Interviewer: The target is a CdiI immunity protein domain-containing protein from Pantoea: MQKFHFLDQLIFGYFNQDADIINDGEDTIEGIVRLFKKSAPDWMLNDLVEEVDDFISAYDGNVEKEFRKRYGFDFAPELWETTAHEFLMTVRQISSEK

The starting binder is an antibody Fv: VH: QVQLVQSGAEVKKPGSSVKVSCKASGGSFGNSYISWVRQAPGQGLEWMGWININYGDTNYAQKFQGRVIITADESSNTAYMELNSLKSEDTAVYYCAKNDLVQRGRGGWSYTTQFGIWGQGTMVTVSS VL: DIVLTQTPLSLPVSLGDQASISCRSSQSLLSFYGFNYLHWYLQKPGQSPKLLIYKVSNRASGVPDRFSGSGSGTDFTLKISRVEAEDLGVYFCSQRDYRAQYTFGAGTKLELK

Computed backbone of the complex, before any changes:
Amino acid sequence: MQKFHFLDQLIFGYFNQDADIINDGEDTIEGIVRLFKKSAPDWMLNDLVEEVDDFISAYDGNVEKEFRKRYGFDFAPELWETTAHEFLMTVRQISSEK
Amino acid sequence: QVQLVQSGAEVKKPGSSVKVSCKASGGSFGNSYISWVRQAPGQGLEWMGWININYGDTNYAQKFQGRVIITADESSNTAYMELNSLKSEDTAVYYCAKNDLVQRGRGGWSYTTQFGIWGQGTMVTVSS
Amino acid sequence: DIVLTQTPLSLPVSLGDQASISCRSSQSLLSFYGFNYLHWYLQKPGQSPKLLIYKVSNRASGVPDRFSGSGSGTDFTLKISRVEAEDLGVYFCSQRDYRAQYTFGAGTKLELK
């Protein structure tokens, strides 16, 4: 059962090893997330914010480990000098902007 | 360039365990996933599992779940594969292999999915 | 698990021949954004496998341009335009799925007639 559908789309689509093809030269986490936001309707961004909150709530105390378990081979926040929690908060913040 | 150097050949009896080591030489593992892959004589390659060297997270092939334990000691740049309850069909060469990293512009790095560096292999013979 | 089926299992050739090796996947290997994580390895007698082609068509460092890979989804092909003695050995395709699980094909032995 797919619980984190839009978070999966963001990470597997925009942060995988080959995503440079679609990222239009964006090479920062913030820039890439804003590129995703630009193509997403408001209802999808609202759902994405809820998915971020659900992920953090579901795995309280284990966010880093569970994020690595789901995404880590395709996207490793430490290789971008950040953490899973910081990444998720960035996604939440940008997706919540007007 | 980093090389993967494995421990020497072993002869084991059925029912025992074996622990094979894989050490980074000429550098450290850095950020790495290390896989173990085996090959029975005259047969193909069979993936057993991987470990994230830095965090110790593992992923095992279903066939080996419950019998294989993959561990790492980051401080010694060494990964280990332990296979328990050995049977004659476990006679094989055991390889470790490392995924490559690729840079994503200026922003970050990603693991790739191919195995770019392989150890020399460790022959494990299980005989009664 | 995703099963990779290689054909043929044995491919006898003369030096200078073209060779073609097939790898068929039980499920599509296309990623969410159209990427296939299908790789080829060559194992020469007495040696460890070595990466030959990654992500369908990209030659690894030092691999001659007589090797080429193609395909998408379920059907993949490795071609050698002119077989040389150093090309003899066993060729394996491999894939990594969305769960980060790997499987290999059974191998194709390229050997002299």

How does it sit on the target?

Designer: Every structure and outcome here is a computed prediction, plausible but unconfirmed by measurement. With each chain numbered sequentially, CDR-H3 reaches across target Q17, D20, D27, L79 and W80. VH Y33, W50 and Y111 gather around target F73, while CDR-L1 lies along the target from Q9 to I22. Salt bridges join VH D57 to target R68, VL K55 to target D18, and VL R96 to target D74.

Interviewer: What does VH Y33->Q/Y55->W do to predicted affinity?

Designer: It lowers it, so the starting design stays. Glutamine hydrogen-bonds to the target G72 backbone but gives up tyrosine's packing against target F73, which also loses VH N99 and Y111. Tryptophan still rests on target R68 and E78, adding a hydrogen bond to the latter. Poorer packing around F73 may be the cost, though neither substitution is isolated.

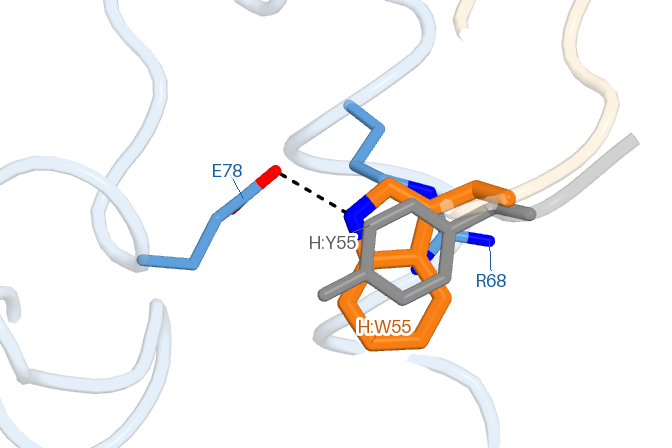
VH Y55->W beside target R68 and E78, with the old side chain gray, the new one orange and target residues blue. Here and below, any dashes link polar atoms that lie close in one sampled model; some don't hold up in repeat predictions, and the text doesn't count them.

Interviewer: Is VL Y33->F expected to bind less well than the running best?

Designer: No, better binding is expected, and it becomes the running best. Without its hydroxyl, this CDR-L1 ring loses a hydrogen bond to the target Q9 backbone and leans on Q9 instead of F12, G13, Y14 and I22. Nearby, VL Y37 gains packing and a hydrogen bond with target D18. That may help, since the ring's own contacts don't explain the gain.

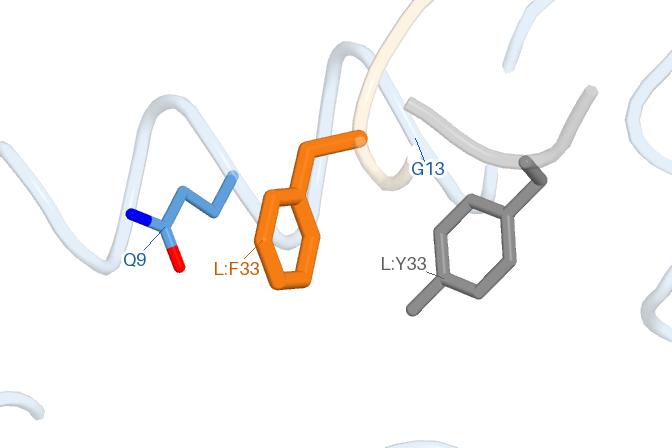
VL Y33->F near target Q9 and G13, with the old binder overlaid on the new pose.

Interviewer: Would VH R104->S/R106->M be expected to strengthen the binder's grip?

Designer: No, the modelled grip weakens. In CDR-H3, R104 forms a salt bridge with target D20, hydrogen-bonds to the target F15 and N16 backbones and lies against W80. Serine merely touches D20. Methionine trades a backbone hydrogen bond to target D27 for packing with D20, G25 and D27. The lost polar contacts plausibly matter, but either substitution could be responsible.

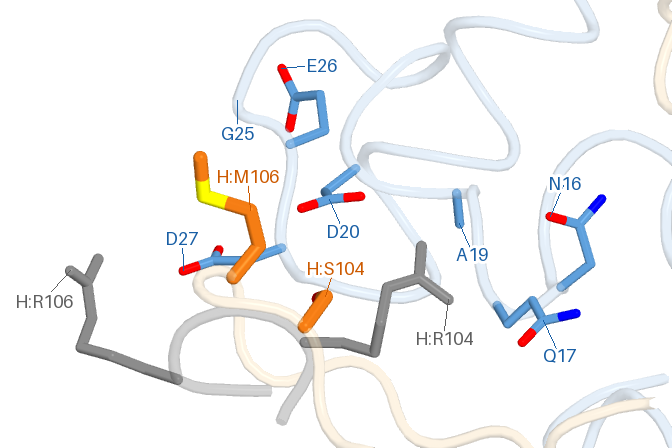
VH R104->S/R106->M with target N16, D20, G25 and D27.

Interviewer: Explain whether VL F33->W gains or loses predicted affinity against the running best.

Designer: Neither; predicted affinity is about the same, and phenylalanine stays. The larger ring keeps target Q9 and reaches F12 and G13, while VL Y37 loses its hydrogen bond to target D18. These changes may offset each other.

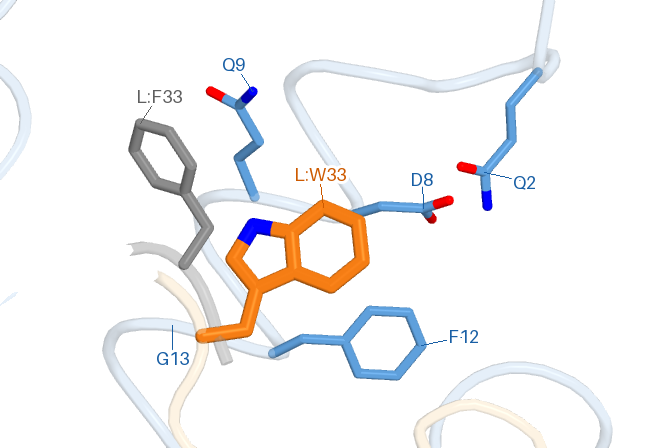
VL F33->W beside target Q9, F12 and G13.

Interviewer: Does VH G108->K make this a better binder?

Designer: No, it is predicted to be much the same, so the running best stands. This CDR-H3 glycine only grazes target L79 and W80, whereas lysine lies against D27 and W80. However, VH R106 loses its backbone hydrogen bond to target D27, perhaps cancelling any benefit.

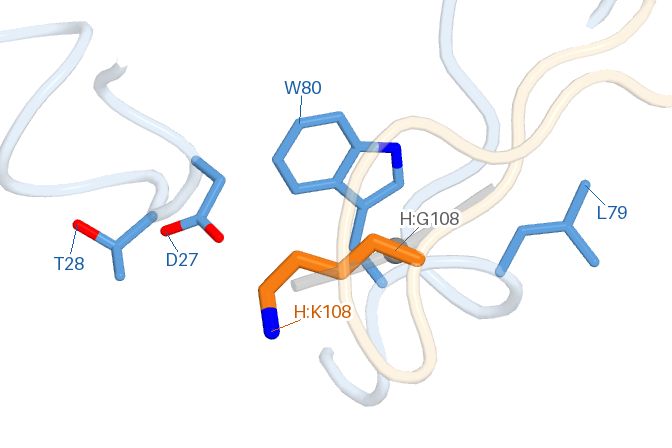
VH G108->K near target D27, L79 and W80.

Interviewer: Choose one label for VH Y33->L/G108->D: beneficial, detrimental or neutral.

Designer: Detrimental, severely so in the prediction. In the running best, the CDR-H1 tyrosine sits against target G72 and F73 and hydrogen-bonds to their backbones, while the glycine hardly meets the target. This candidate cannot be placed reliably, so its contacts are unknown. Losing the ring could hurt, as could putting a negative charge near target D27.

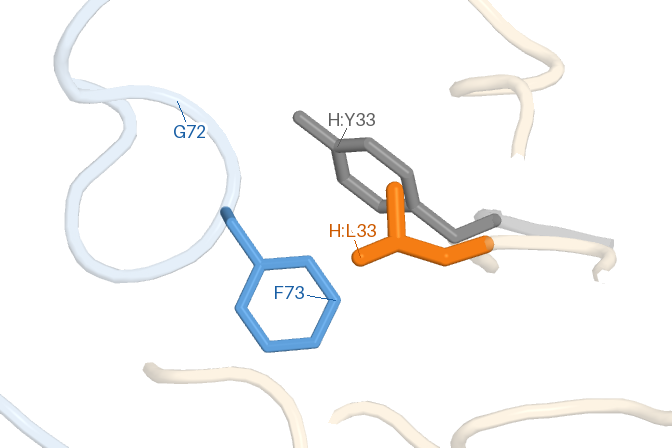
VH Y33->L with target G72 and F73.

Interviewer: What does VH Y33->D alone do to affinity?

Designer: It lowers predicted affinity sharply, again leaving no trustworthy pose. Here the effect belongs to one position. A short, charged aspartate is probably a poor replacement for an aromatic ring against the hydrophobic side chain of target F73.

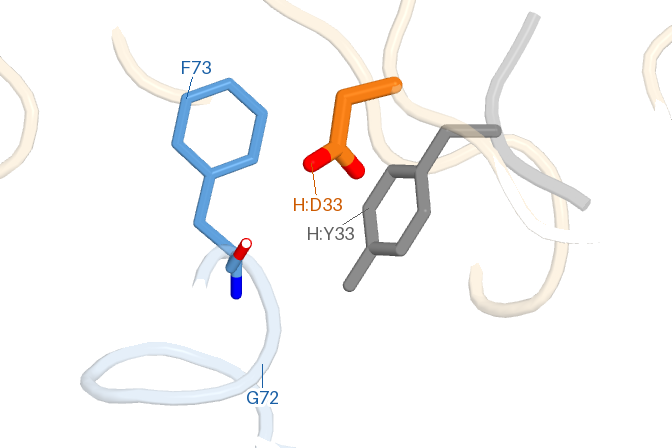
VH Y33->D with target G72 and F73.

Interviewer: Is VH R104->K/VL G34->E predicted to bind less well than the running best?

Designer: No, comparable binding is predicted, and neither substitution is kept. Lysine preserves the salt bridge to target D20 and the contact with W80, hydrogen-bonding to the backbone of Q17 instead of F15 and N16. It seems a fair stand-in for arginine. In CDR-L1, the glycine only skims the target, and glutamate finds no lasting partner.

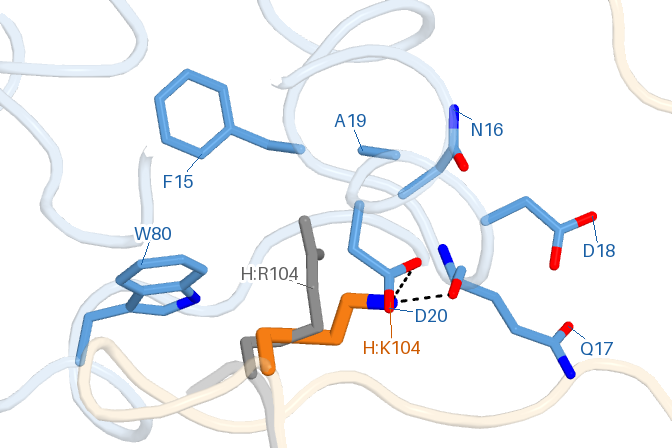
VH R104->K among target F15, N16, Q17, D20 and W80.

Interviewer: Would VH V102->P strengthen the modelled grip on the target?

Designer: No, the predicted grip is far weaker. Proline presses on target Q17, which valine only brushes, but the binder shifts. Despite new packing elsewhere, VH R104 loses its hydrogen bonds to the target F15 and N16 backbones, and VH Y55 leaves target E78. Proline's restricted backbone probably reshapes CDR-H3.

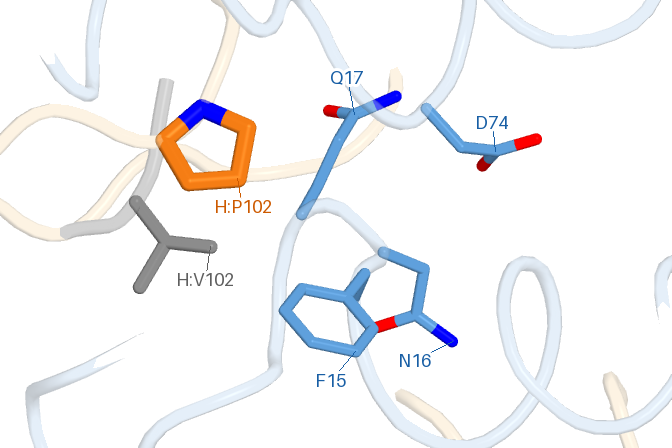
VH V102->P near target F15, N16 and Q17, with the old binder overlaid on the new pose.

Interviewer: Explain whether VH Y33->R/VL F33->Y gains or loses computed affinity.

Designer: It loses a great deal of predicted affinity. Arginine keeps the hydrogen bonds to the target G72 and F73 backbones and still touches F73, but VH N99 and Y111 lose that residue. The restored VL tyrosine meets target G13 and I22 instead of Q9. Undoing the earlier gain probably contributes, and a charge beside target F73 may add to it.

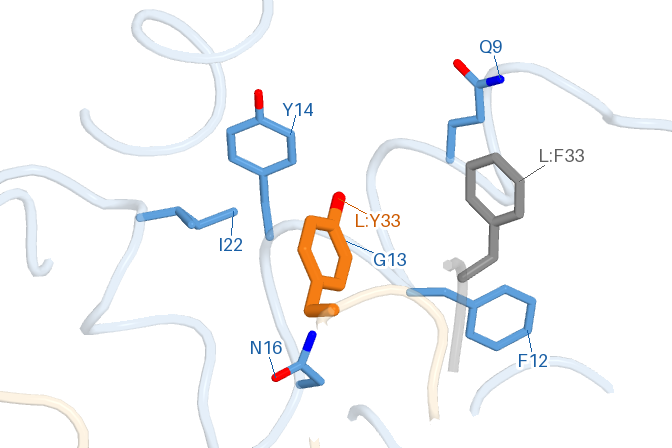
VL F33->Y near target Q9, G13 and I22, with the old binder overlaid on the new pose.

Interviewer: Does VH R104->V/S110->N make this a better binder?

Designer: Yes, it is predicted to, and this becomes the running best. Valine gives up arginine's salt bridge and hydrogen bonds, settling against target A19, D20 and W80. Asparagine, replacing a serine that rests on target Q17, takes over the bonds to the F15 and N16 backbones and also bonds to W80. The pair appears to divide arginine's job between them, so neither gets sole credit.

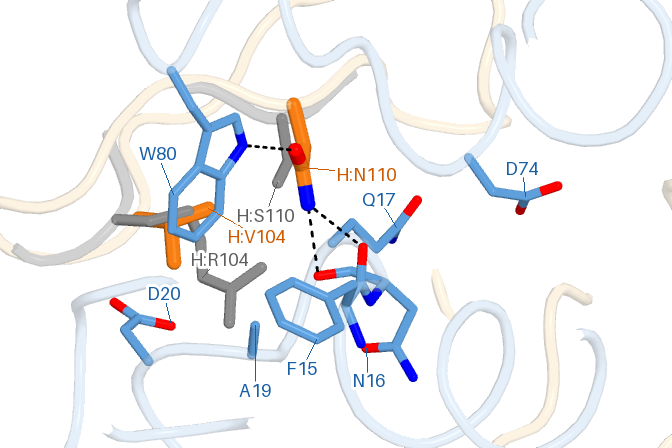
VH R104->V/S110->N with target F15, N16, A19, D20 and W80.

Interviewer: Is VH G107->K/W109->P beneficial, detrimental or neutral?

Designer: Detrimental to predicted binding. Lysine, like the glycine before it, scarcely reaches the target. Proline keeps tryptophan's packing against target L79 but loses its backbone hydrogen bonds to L79 and W80. Proline has no amide hydrogen and limits backbone shape, which may spoil this pairing, though its effect isn't separated from lysine's.

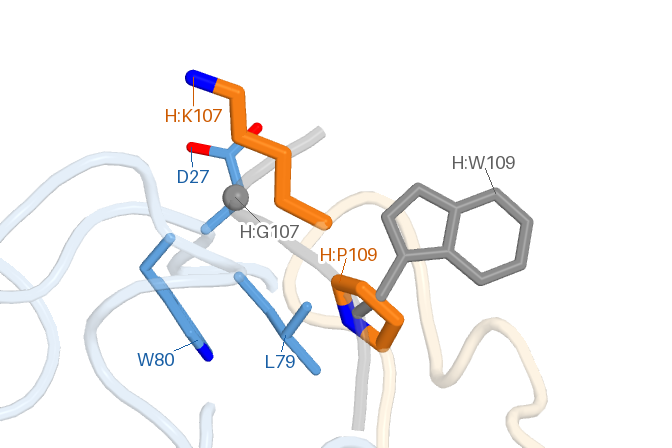
VH G107->K/W109->P near target D27, L79 and W80.

Interviewer: What does VH G108->K/T113->D do to affinity?

Designer: It raises predicted affinity, and both carry into the running best. Lysine lies against target W80, which glycine hardly reaches. Aspartate hydrogen-bonds to target Q17 through its side chain, where threonine uses its backbone. Target F73 gains VL R96 while losing VH N99 and Y111. Lysine's earlier neutral result hints at aspartate's importance, but the loop has since changed, so the credit stays shared.

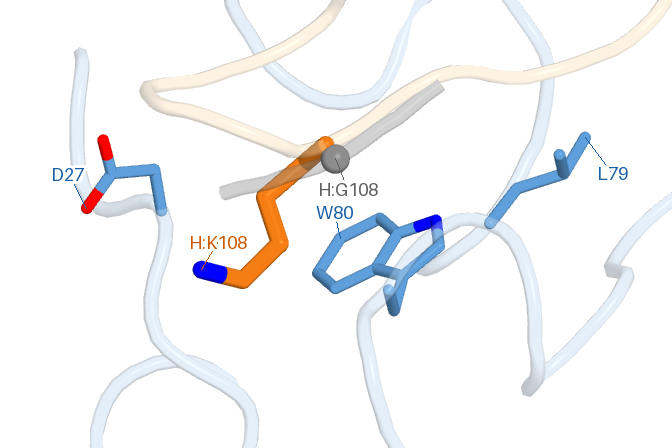
VH G108->K beside target D27, L79 and W80.

Interviewer: Would VL F32->Y be expected to bind less well than the running best?

Designer: No, similar binding is expected, and phenylalanine stays. Neither ring holds a persistent contact with the target from this CDR-L1 position, so the added hydroxyl presumably has little to act on.

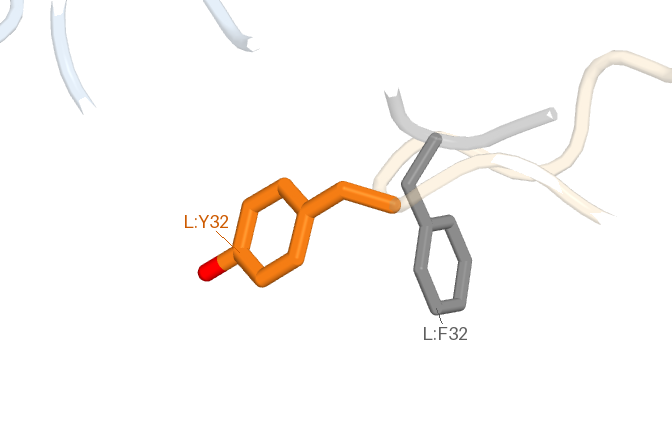
VL F32->Y, with no target residue close enough to draw.

Interviewer: Would VH V104->A tighten the predicted grip?

Designer: No, it loosens the modelled grip. Valine now touches target Q17, A19 and W80, whereas alanine reaches only W80. VH N110 also loses its hydrogen bond to the target F15 backbone, and VH R106 its salt bridge with target D27. Valine's extra bulk may both fill this patch and brace the loop.

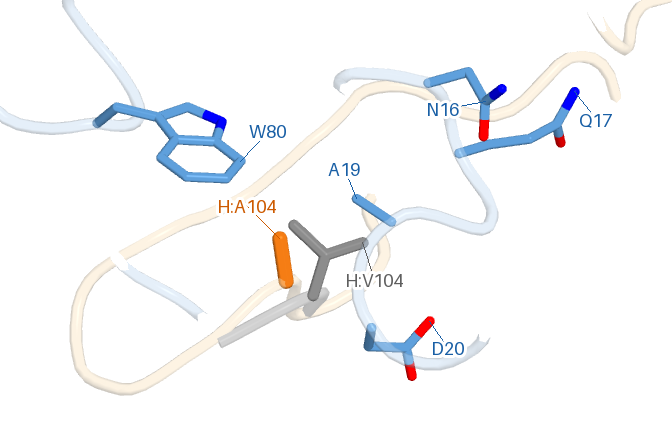
VH V104->A among target Q17, A19 and W80.

Interviewer: Explain whether VH K108->I gains or loses computed affinity.

Designer: It loses predicted affinity, so lysine stays. Isoleucine keeps the contact with target W80 and adds D27, but the VH W109 backbone loses its hydrogen bond to target W80. Branching close to the backbone may disturb the neighbouring residue, and a nonpolar group is a less natural partner for acidic D27.

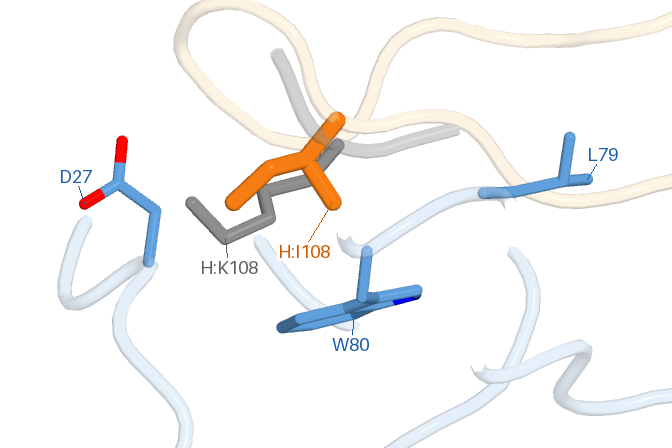
VH K108->I near target D27, L79 and W80.

Interviewer: Which candidate is best overall?

Designer: The one carrying VL Y33->F and VH R104->V/G108->K/S110->N/T113->D. It is predicted to bind far better than the start, with a confidently modelled interface.

Its sequence is: VH: QVQLVQSGAEVKKPGSSVKVSCKASGGSFGNSYISWVRQAPGQGLEWMGWININYGDTNYAQKFQGRVIITADESSNTAYMELNSLKSEDTAVYYCAKNDLVQVGRGKWNYTDQFGIWGQGTMVTVSS VL: DIVLTQTPLSLPVSLGDQASISCRSSQSLLSFFGFNYLHWYLQKPGQSPKLLIYKVSNRASGVPDRFSGSGSGTDFTLKISRVEAEDLGVYFCSQRDYRAQYTFGAGTKLELK

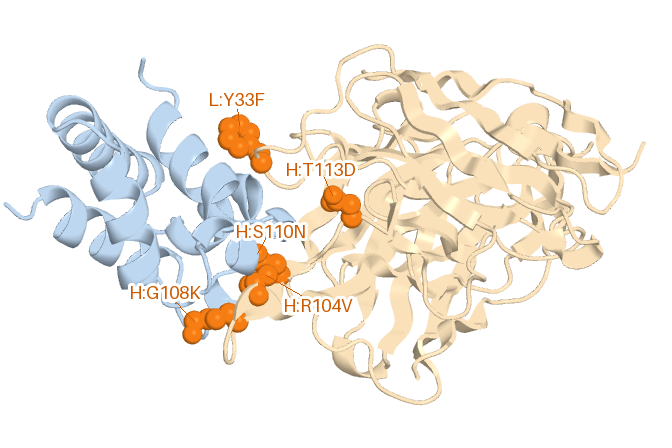
The final complex, with the target pale blue, the binder pale orange and side chains that differ from the start as orange spheres.

Interviewer: What does this target want from a binder?

Designer: The predictions favor aromatic packing around target F73, with tyrosine at VH 33; every candidate replacing it fares worse. In CDR-H3, they favor valine at VH 104 against target A19 and W80, paired with asparagine at VH 110 to bond to the target F15 and N16 backbones. They also favor lysine at VH 108 against target W80, together with aspartate at VH 113 bonding to target Q17. At VL 33, phenylalanine or tryptophan is preferred to tyrosine. The best design also retains salt bridges to target D18, D27, R68 and D74, and the backbone pairing of VH W109 with target L79.

The predictions argue against proline at VH 102 and possibly VH 109, a very small side chain at VH 104, and isoleucine at VH 108. Extra packing is not expected to help reliably when it costs a neighbour its hydrogen bond.